Recognition of a head-tail adaptor protein by a helical minibinder

The binder covered a surface of the head-tail adaptor protein made of the start of its chain, an aromatic loop and neighbouring strands bearing charged side chains. All structures and binding outcomes described here were computed, and none was measured in an experiment.

Target sequence: MKIYPYLLKVKVSQNPTIDENGIPTYPSDPIEWQEIGVCRDEIAGAGQKISKVDGQIFECTATIYAPKDTPKIEAGTTLQVVDVEGNIRLEKQVIRFSRDYFHCRIFV

Starting binder sequence: QNRATLRRIRRVARRRRMSRRLIYYAYLFYKYLIREEGISEEAFNTDEEVDDFLDYFGLVLAAEEEEEEDQ

Modelled complex:
């Protein structure tokens, strides 16, 4: 039984390298995805959650569940959920990360 | 307290419009977690924690359904 059958990846900003003339050089591939664990996505159906904790209302399109020990992901980080065949199930920016008793929840 | 927790699970599950059959299976899963997995009763102290439990129950159900479809 695989509760978390998919891979969770986050976009990592690459730091520029400074050449001998002080000129910044960016990597030729500026987008890099780091695999941080396993997960399961669930598309928002009934009750797409709107958080009012900060006095702001937003609409969540999906919730991603991950093991409790998953590293915190900062809001605004772009993530991907990738299946075992390499297909991207979703790619979204994190609205909120919540560490709960049974799992982590990532709202996107 | 086991009885208080079962009452909380029922109340929260009804807010989510879960069927009676699903609520019964959620009861069995809660008892299993306590008895066989040693999960603390503290995981069920508030309606919010029970909501998280019911989300977790849903993940387990989804995984089981996918296994059956794969034969």
């Amino acid at each position: 039984m695989k509760i978390y059958p998919y891979l969770l990846k986050v976009k990592v900003s690459q730091n520029p390298t400074i050449d001998e003339n002080g000129i910044p050089t960016y990597p030729s591939d500026p987008i890099e995805w780091q695999e941080i664990g396993v997960c399961r996505d669930e598309i928002a159906g009934a009750g797409q959650k709107i958080s009012k904790v900060d006095g702001q209302i937003f609409e969540c399109t999906a919730t991603i569940y991950a093991p409790k020990d998953t590293p915190k992901i900062e809001a605004g980080t772009t993530l991907q959920v990738v299946d075992v065949e390499g297909n991207i199930r979703l790619e979204k920016q994190v609205i909120r990360f919540s560490r709960d008793y049974f799992h982590c929840r990532i709202f996107v | 307290q086991n009885r208080a927790t079962l009452r909380r699970i029922r109340r929260v599950a009804r807010r989510r419009r879960m069927s009676r059959r699903l609520i019964y299976y959620a009861y069995l899963f809660y008892k299993y977690l306590i008895r066989e997995e040693g999960i603390s009763e503290e995981a069920f102290n508030t309606d919010e924690e029970v909501d998280d439990f019911l989300d977790y129950f849903g993940l387990v159900l989804a995984a089981e359904e996918e296994e059956e479809e794969d034969q």

The binder's fourth helix ran from the target's D100 and R105, past Y65 and I3, to R40 and M1. Binder residues L33, A43, F44, F53 and Y56 gathered around the target's loop residue F102. Each mutant was made from, and compared with, the best design so far, called the reference.

Given E49G/A62R, both in the fourth helix, the binder was predicted to bind better. E49 had made no steady contact, and G49 only grazed target F102. R62 packed against target R40 despite their like charges, where alanine had scarcely reached. Binder D52 also gained contact with target F102, and binder A63 with target I3. Neither mutation could be credited alone, and both entered the reference.

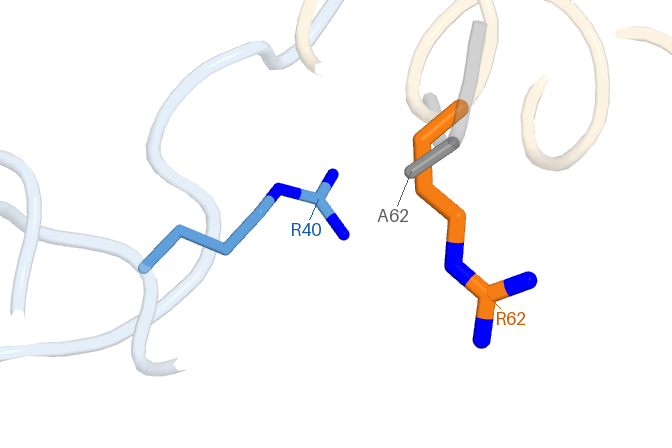
Binder mutation A62R beside target R40, with the old side chain in gray, the new one in orange and target residues in blue. The close-ups each come from a single predicted structure, whose polar contacts are dashed; the text counts only contacts that most of the models share.

Relative to the reference, A63S weakened the predicted interaction. Alanine had packed on target M1 and I3. Serine kept only I3, and binder E64 also lost M1. A hydroxyl probably suited this nonpolar spot less well than a bare methyl group.

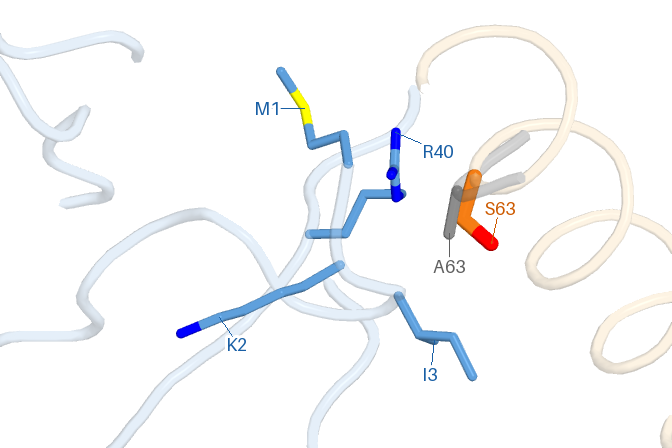
Binder mutation A63S with target M1, K2, I3 and R40.

In the E66P mutant, modelled recognition was poorer, and no reliable pose emerged. E66 had formed a salt bridge with target R40. Proline removes that charge and also disrupts helical hydrogen bonding, so either effect could have been responsible.

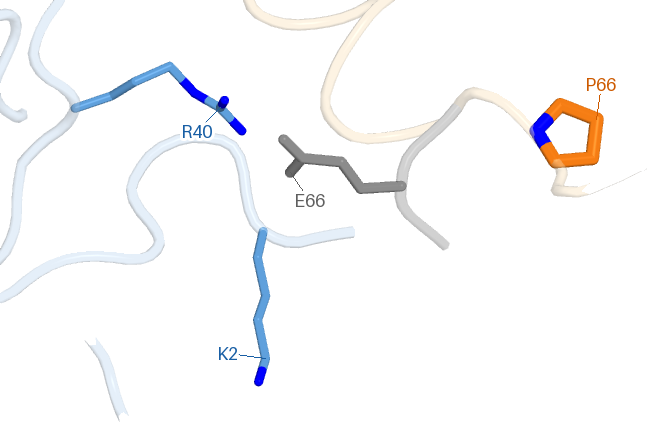
Binder mutation E66P, laid onto the reference pose, with target K2 and R40.

After A43Q, in the third helix, the binder was expected to bind more loosely. Glutamine packed on target Y101 and F102 as alanine had, and new contacts formed nearby, but binder F44 and D52 both lost F102. The longer side chain may have disturbed the fit around that ring.

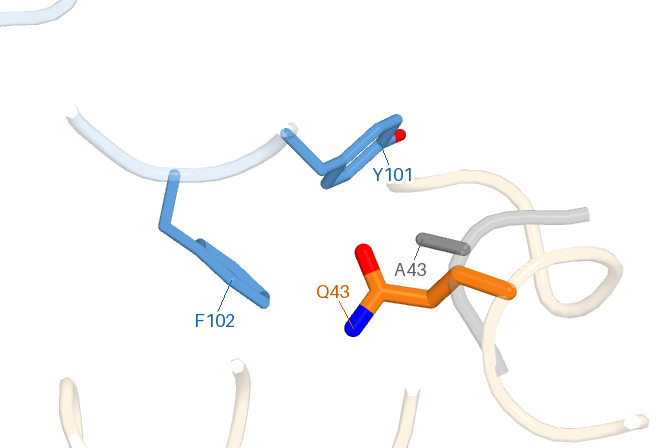
Binder mutation A43Q with target Y101 and F102.

With A63T, the binder was predicted to bind far worse. The model could not place it with confidence. Threonine brings a hydroxyl and a branch next to the backbone, which probably fitted poorly where alanine had met target M1 and I3, and which also make it a poorer helix former.

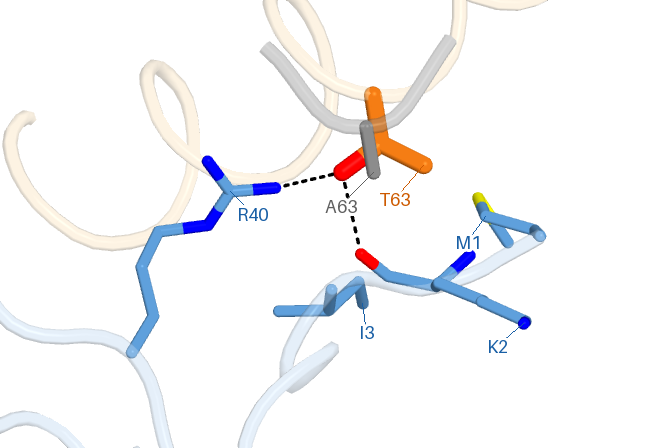
Binder mutation A63T with target M1, K2, I3 and R40.

Compared with the reference, L59A made the computed interaction much weaker. Leucine, in the fourth helix, had packed on target I3 and Y65. The mutant had no dependable pose, but alanine was presumably too short to span those residues.

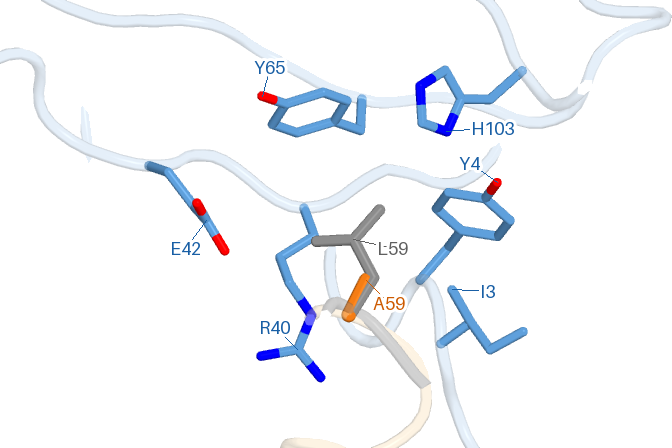
Binder mutation L59A, overlaid on the reference pose, with target residues including I3, Y4 and Y65.

Predicted recognition by the A63R mutant was far poorer. Its placement was also uncertain. A long, charged side chain seemed ill suited to alanine's place against target I3, near the positive R40. Together, serine, threonine and arginine suggested that this position needed to be small and nonpolar.

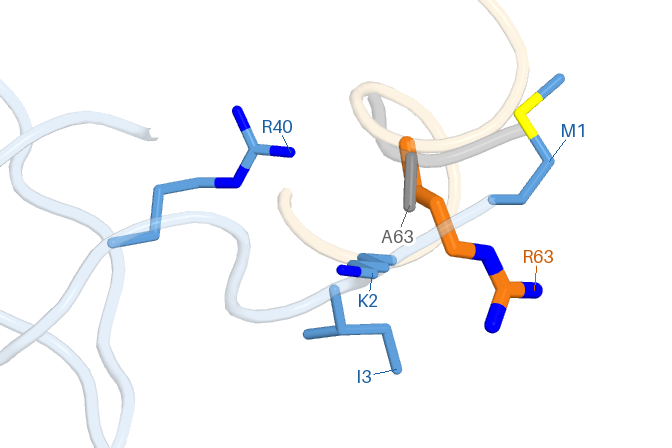
Binder mutation A63R with target M1, K2, I3 and R40.

After Y56Q, the binder was expected to bind about as before. The tyrosine had packed on target I3, F102 and H103. Glutamine lost I3 but kept F102 and hydrogen-bonded to H103, which may have offset the loss of the ring. The mutation was not retained.

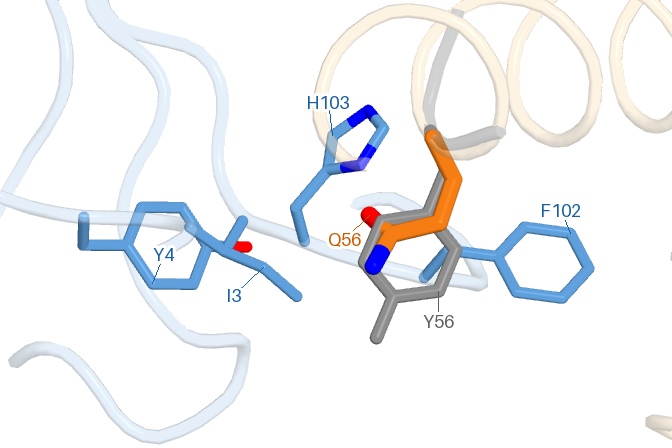
Binder mutation Y56Q with target I3, Y4, F102 and H103.

Given L59R/E67K, the binder was predicted to bind much like the reference. R59 gave up leucine's contact with target I3, but packed on target Y65, hydrogen-bonded to it and formed a salt bridge with target E42. Position 67, at the helix end, merely brushed the target before and after. The pose shifted, and binder D52 lost its salt bridge with target R105. Gains and losses apparently balanced, and the reference stood.

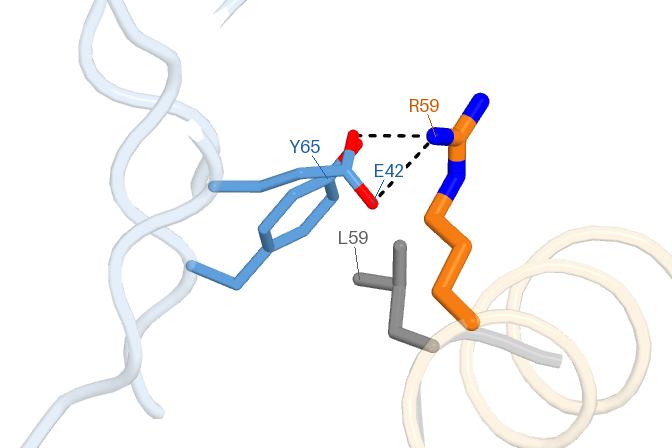
Binder mutation L59R with target E42 and Y65, the old binder laid onto the new pose.

Relative to the reference, D52N strengthened the predicted interaction. The aspartate, in the fourth helix, had formed a salt bridge with target R105 but lay close to the negative target D100. Asparagine hydrogen-bonded to both and kept its packing on target F102. A neutral amide of similar size probably removed the repulsion while preserving a polar link. This mutant became the reference.

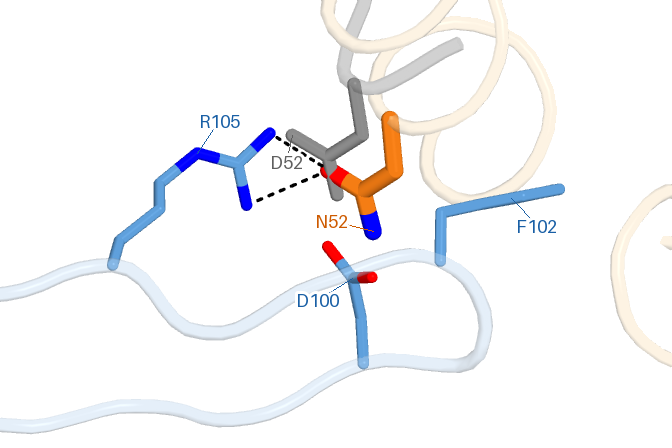
Binder mutation D52N with target D100, F102 and R105.

In the A43M mutant, computed recognition was poorer. Methionine still packed on target Y101 and F102, but binder F44 and N52 lost F102, and binder Y56 lost target H103. Since polar glutamine had behaved similarly, size rather than polarity appeared to be the difficulty.

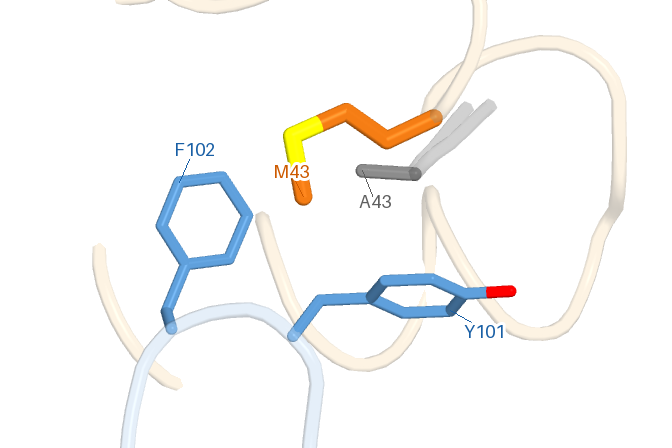
Binder mutation A43M with target Y101 and F102.

After N52F, the binder was expected to bind more loosely. Phenylalanine packed on target D100, F102 and R105 but could not make asparagine's hydrogen bonds. Removing the negative charge was apparently not enough, as this charged patch seemed to need a polar partner.

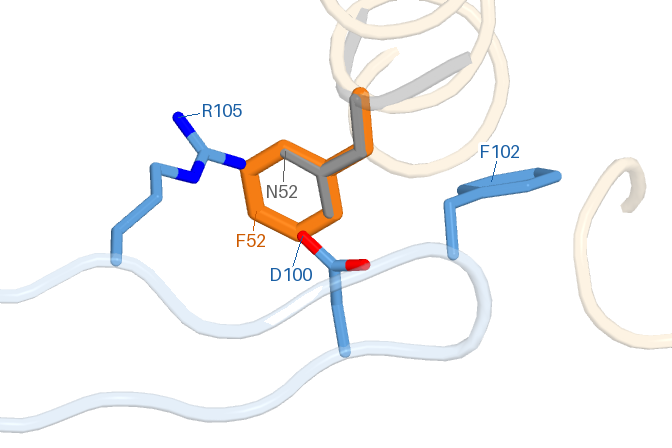
Binder mutation N52F with target D100, F102 and R105.

With L59R/A63S, the binder was predicted to bind far worse. No trustworthy pose was found. Both original residues had packed on target I3, and altering them together may have undermined that patch. Arginine had been tolerated alongside E67K and serine had been unfavorable alone, but their shares here could not be separated.

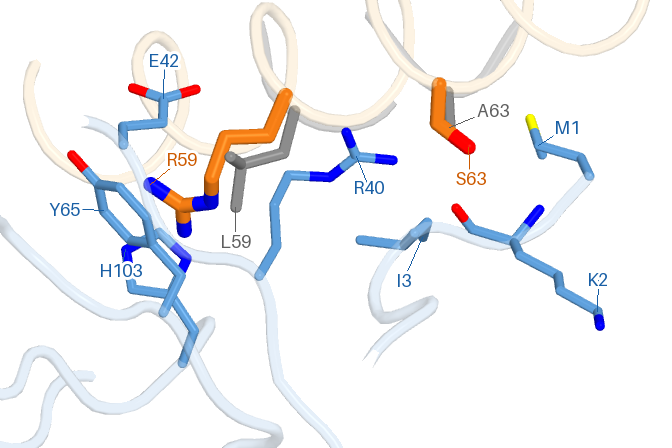
Binder mutations L59R/A63S, laid onto the reference pose, with target residues including I3, R40, E42 and Y65.

Against the reference, Y56M left the modelled interaction about equally strong. Methionine kept the contact with target F102 while losing I3 and H103. As glutamine had also preserved F102, the tyrosine's other contacts looked dispensable. The reference kept Y56.

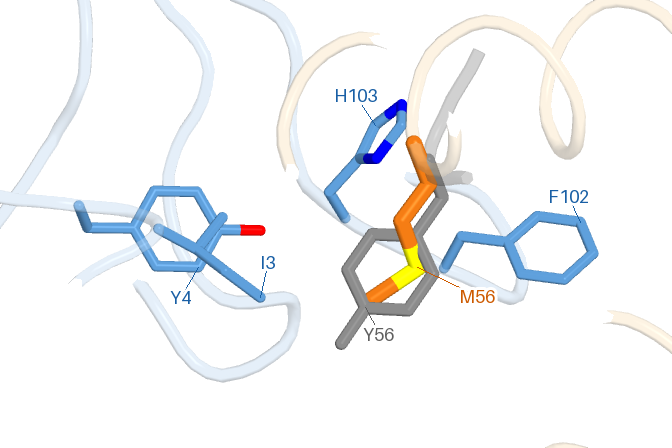
Binder mutation Y56M with target I3, Y4, F102 and H103.

Predicted recognition by the L33W/F53K mutant was far poorer. L33, in the second helix, and F53, in the fourth, had both packed on target F102, and the mutant could not be placed reliably. Tryptophan may have crowded the ring, lysine may have put a charge in a nonpolar cluster, or the binder's own fold may have suffered.

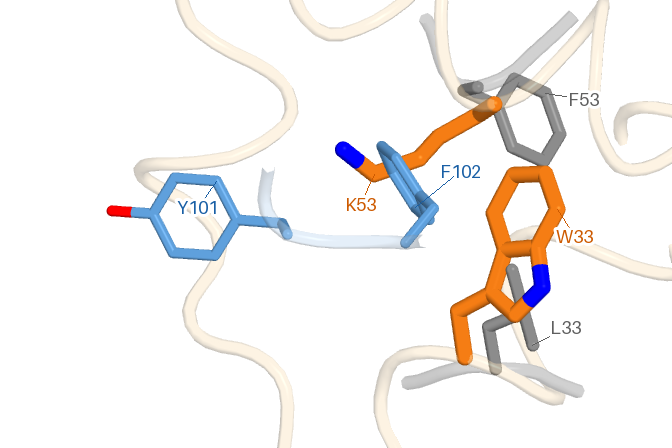
Binder mutations L33W/F53K, overlaid on the reference pose, with target Y101 and F102.

After L59F, the binder was expected to bind much more tightly. Where leucine had packed on target I3 and Y65, phenylalanine packed on target Y4, R40 and Y65. Its broad ring probably suited the two tyrosines and the flat arginine group. Binder A63 and E67 also gained target R40, the latter through a salt bridge, and binder I39 reached target F102. Some contacts were lost, including the hydrogen bond from binder N52 to target D100. The mutation was carried forward.

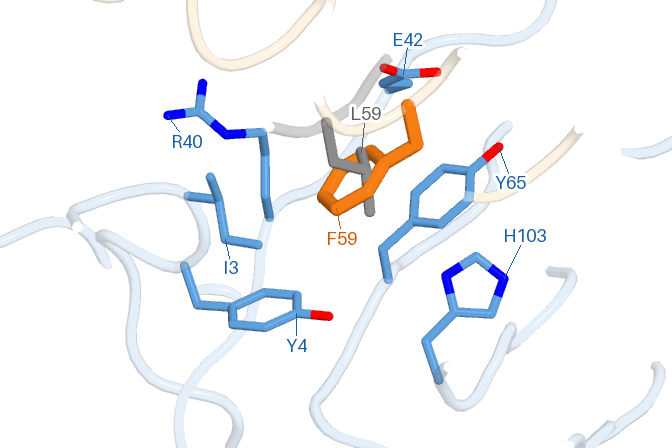
Binder mutation L59F with target residues including I3, Y4, R40 and Y65.

Given N52D/R62K, the binder was predicted to bind far worse. D52 regained a salt bridge with target R105 but again lay near target D100, and binder D55 lost its own bridge to R105. In the reference, R62 now formed a salt bridge with target E42 and a hydrogen bond with target Y65. Lysine kept only the former and sat close to the positive target R40. Either mutation could have contributed.

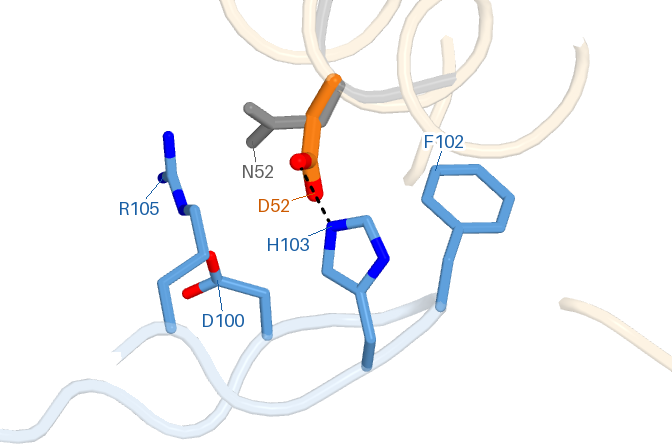
Binder mutation N52D with target D100, F102, H103 and R105, the old binder laid onto the new pose.

Relative to the reference, N52D alone made the computed interaction much weaker. The hydrogen bond to target R105 became a salt bridge, but the like charge returned beside target D100, and binder D55 lost its packing on R105. This mutation thus sufficed for a large loss without R62K. Because N52 no longer hydrogen-bonded to D100 in the reference, its advantage over aspartate probably lay in avoiding repulsion.

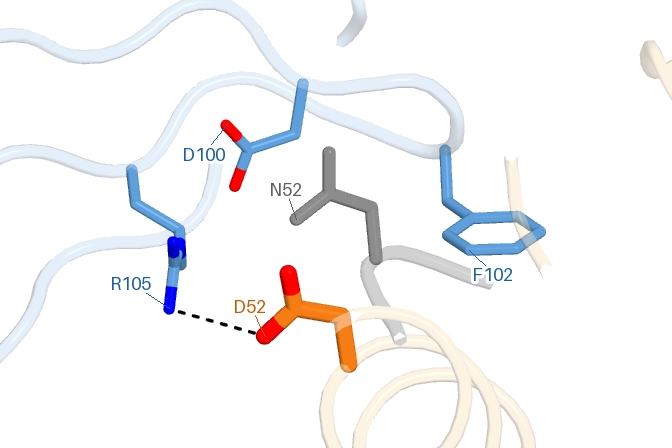
Binder mutation N52D with target D100, F102 and R105.

In the Y32S/E42N mutant, predicted recognition was about equal to that of the reference. Binder position 32, in the second helix, made no steady target contact with either side chain. Binder position 42, in the third, only skimmed target Y101 before and after. These peripheral mutations were not kept.

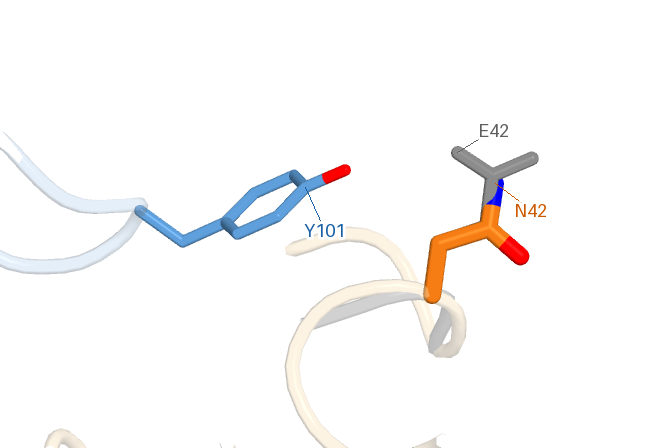
Binder mutation E42N beside target Y101.

The best design carried E49G/D52N/L59F/A62R. It had a confidently modelled interface and was predicted to bind far better than the starting binder.

Final binder sequence: QNRATLRRIRRVARRRRMSRRLIYYAYLFYKYLIREEGISEEAFNTDEGVDNFLDYFGFVLRAEEEEEEDQ

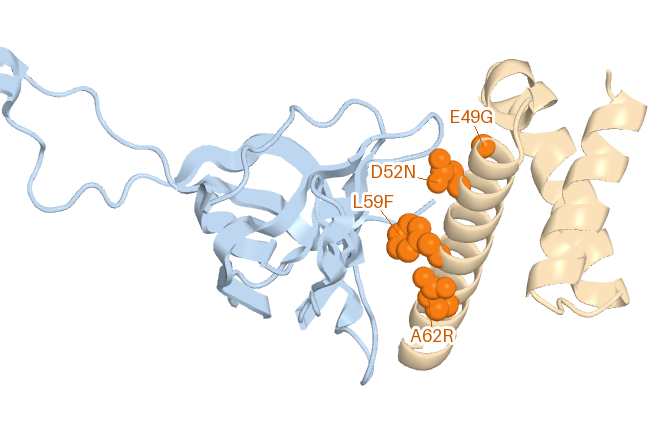
The final complex, with the target in pale blue, the binder in pale orange and the side chains that differ from the start as orange spheres.

The predictions favored a binder that enclosed target F102 with the nonpolar L33, I39, A43, F44 and F53, with position 43 kept small. Binder position 56 also met that ring but accepted tyrosine, glutamine or methionine. At binder position 59 they favored a large side chain, best of all phenylalanine against target Y4, R40 and Y65. One helical turn later, they favored alanine at position 63, against target I3 and R40.

Among the polar positions, the predictions favored a neutral amide at binder position 52, between target D100 and R105. The best model also paired binder D55 with target R105, binder R62 with target E42 and Y65, and binder E66 and E67 with target R40, although the individual worth of these pairs was not established. The changes predicted to weaken binding, and so to be avoided, were aspartate or phenylalanine at binder position 52, longer side chains at 43, polar or larger ones at 63, alanine at 59, proline at 66, and tryptophan at 33 combined with lysine at 53.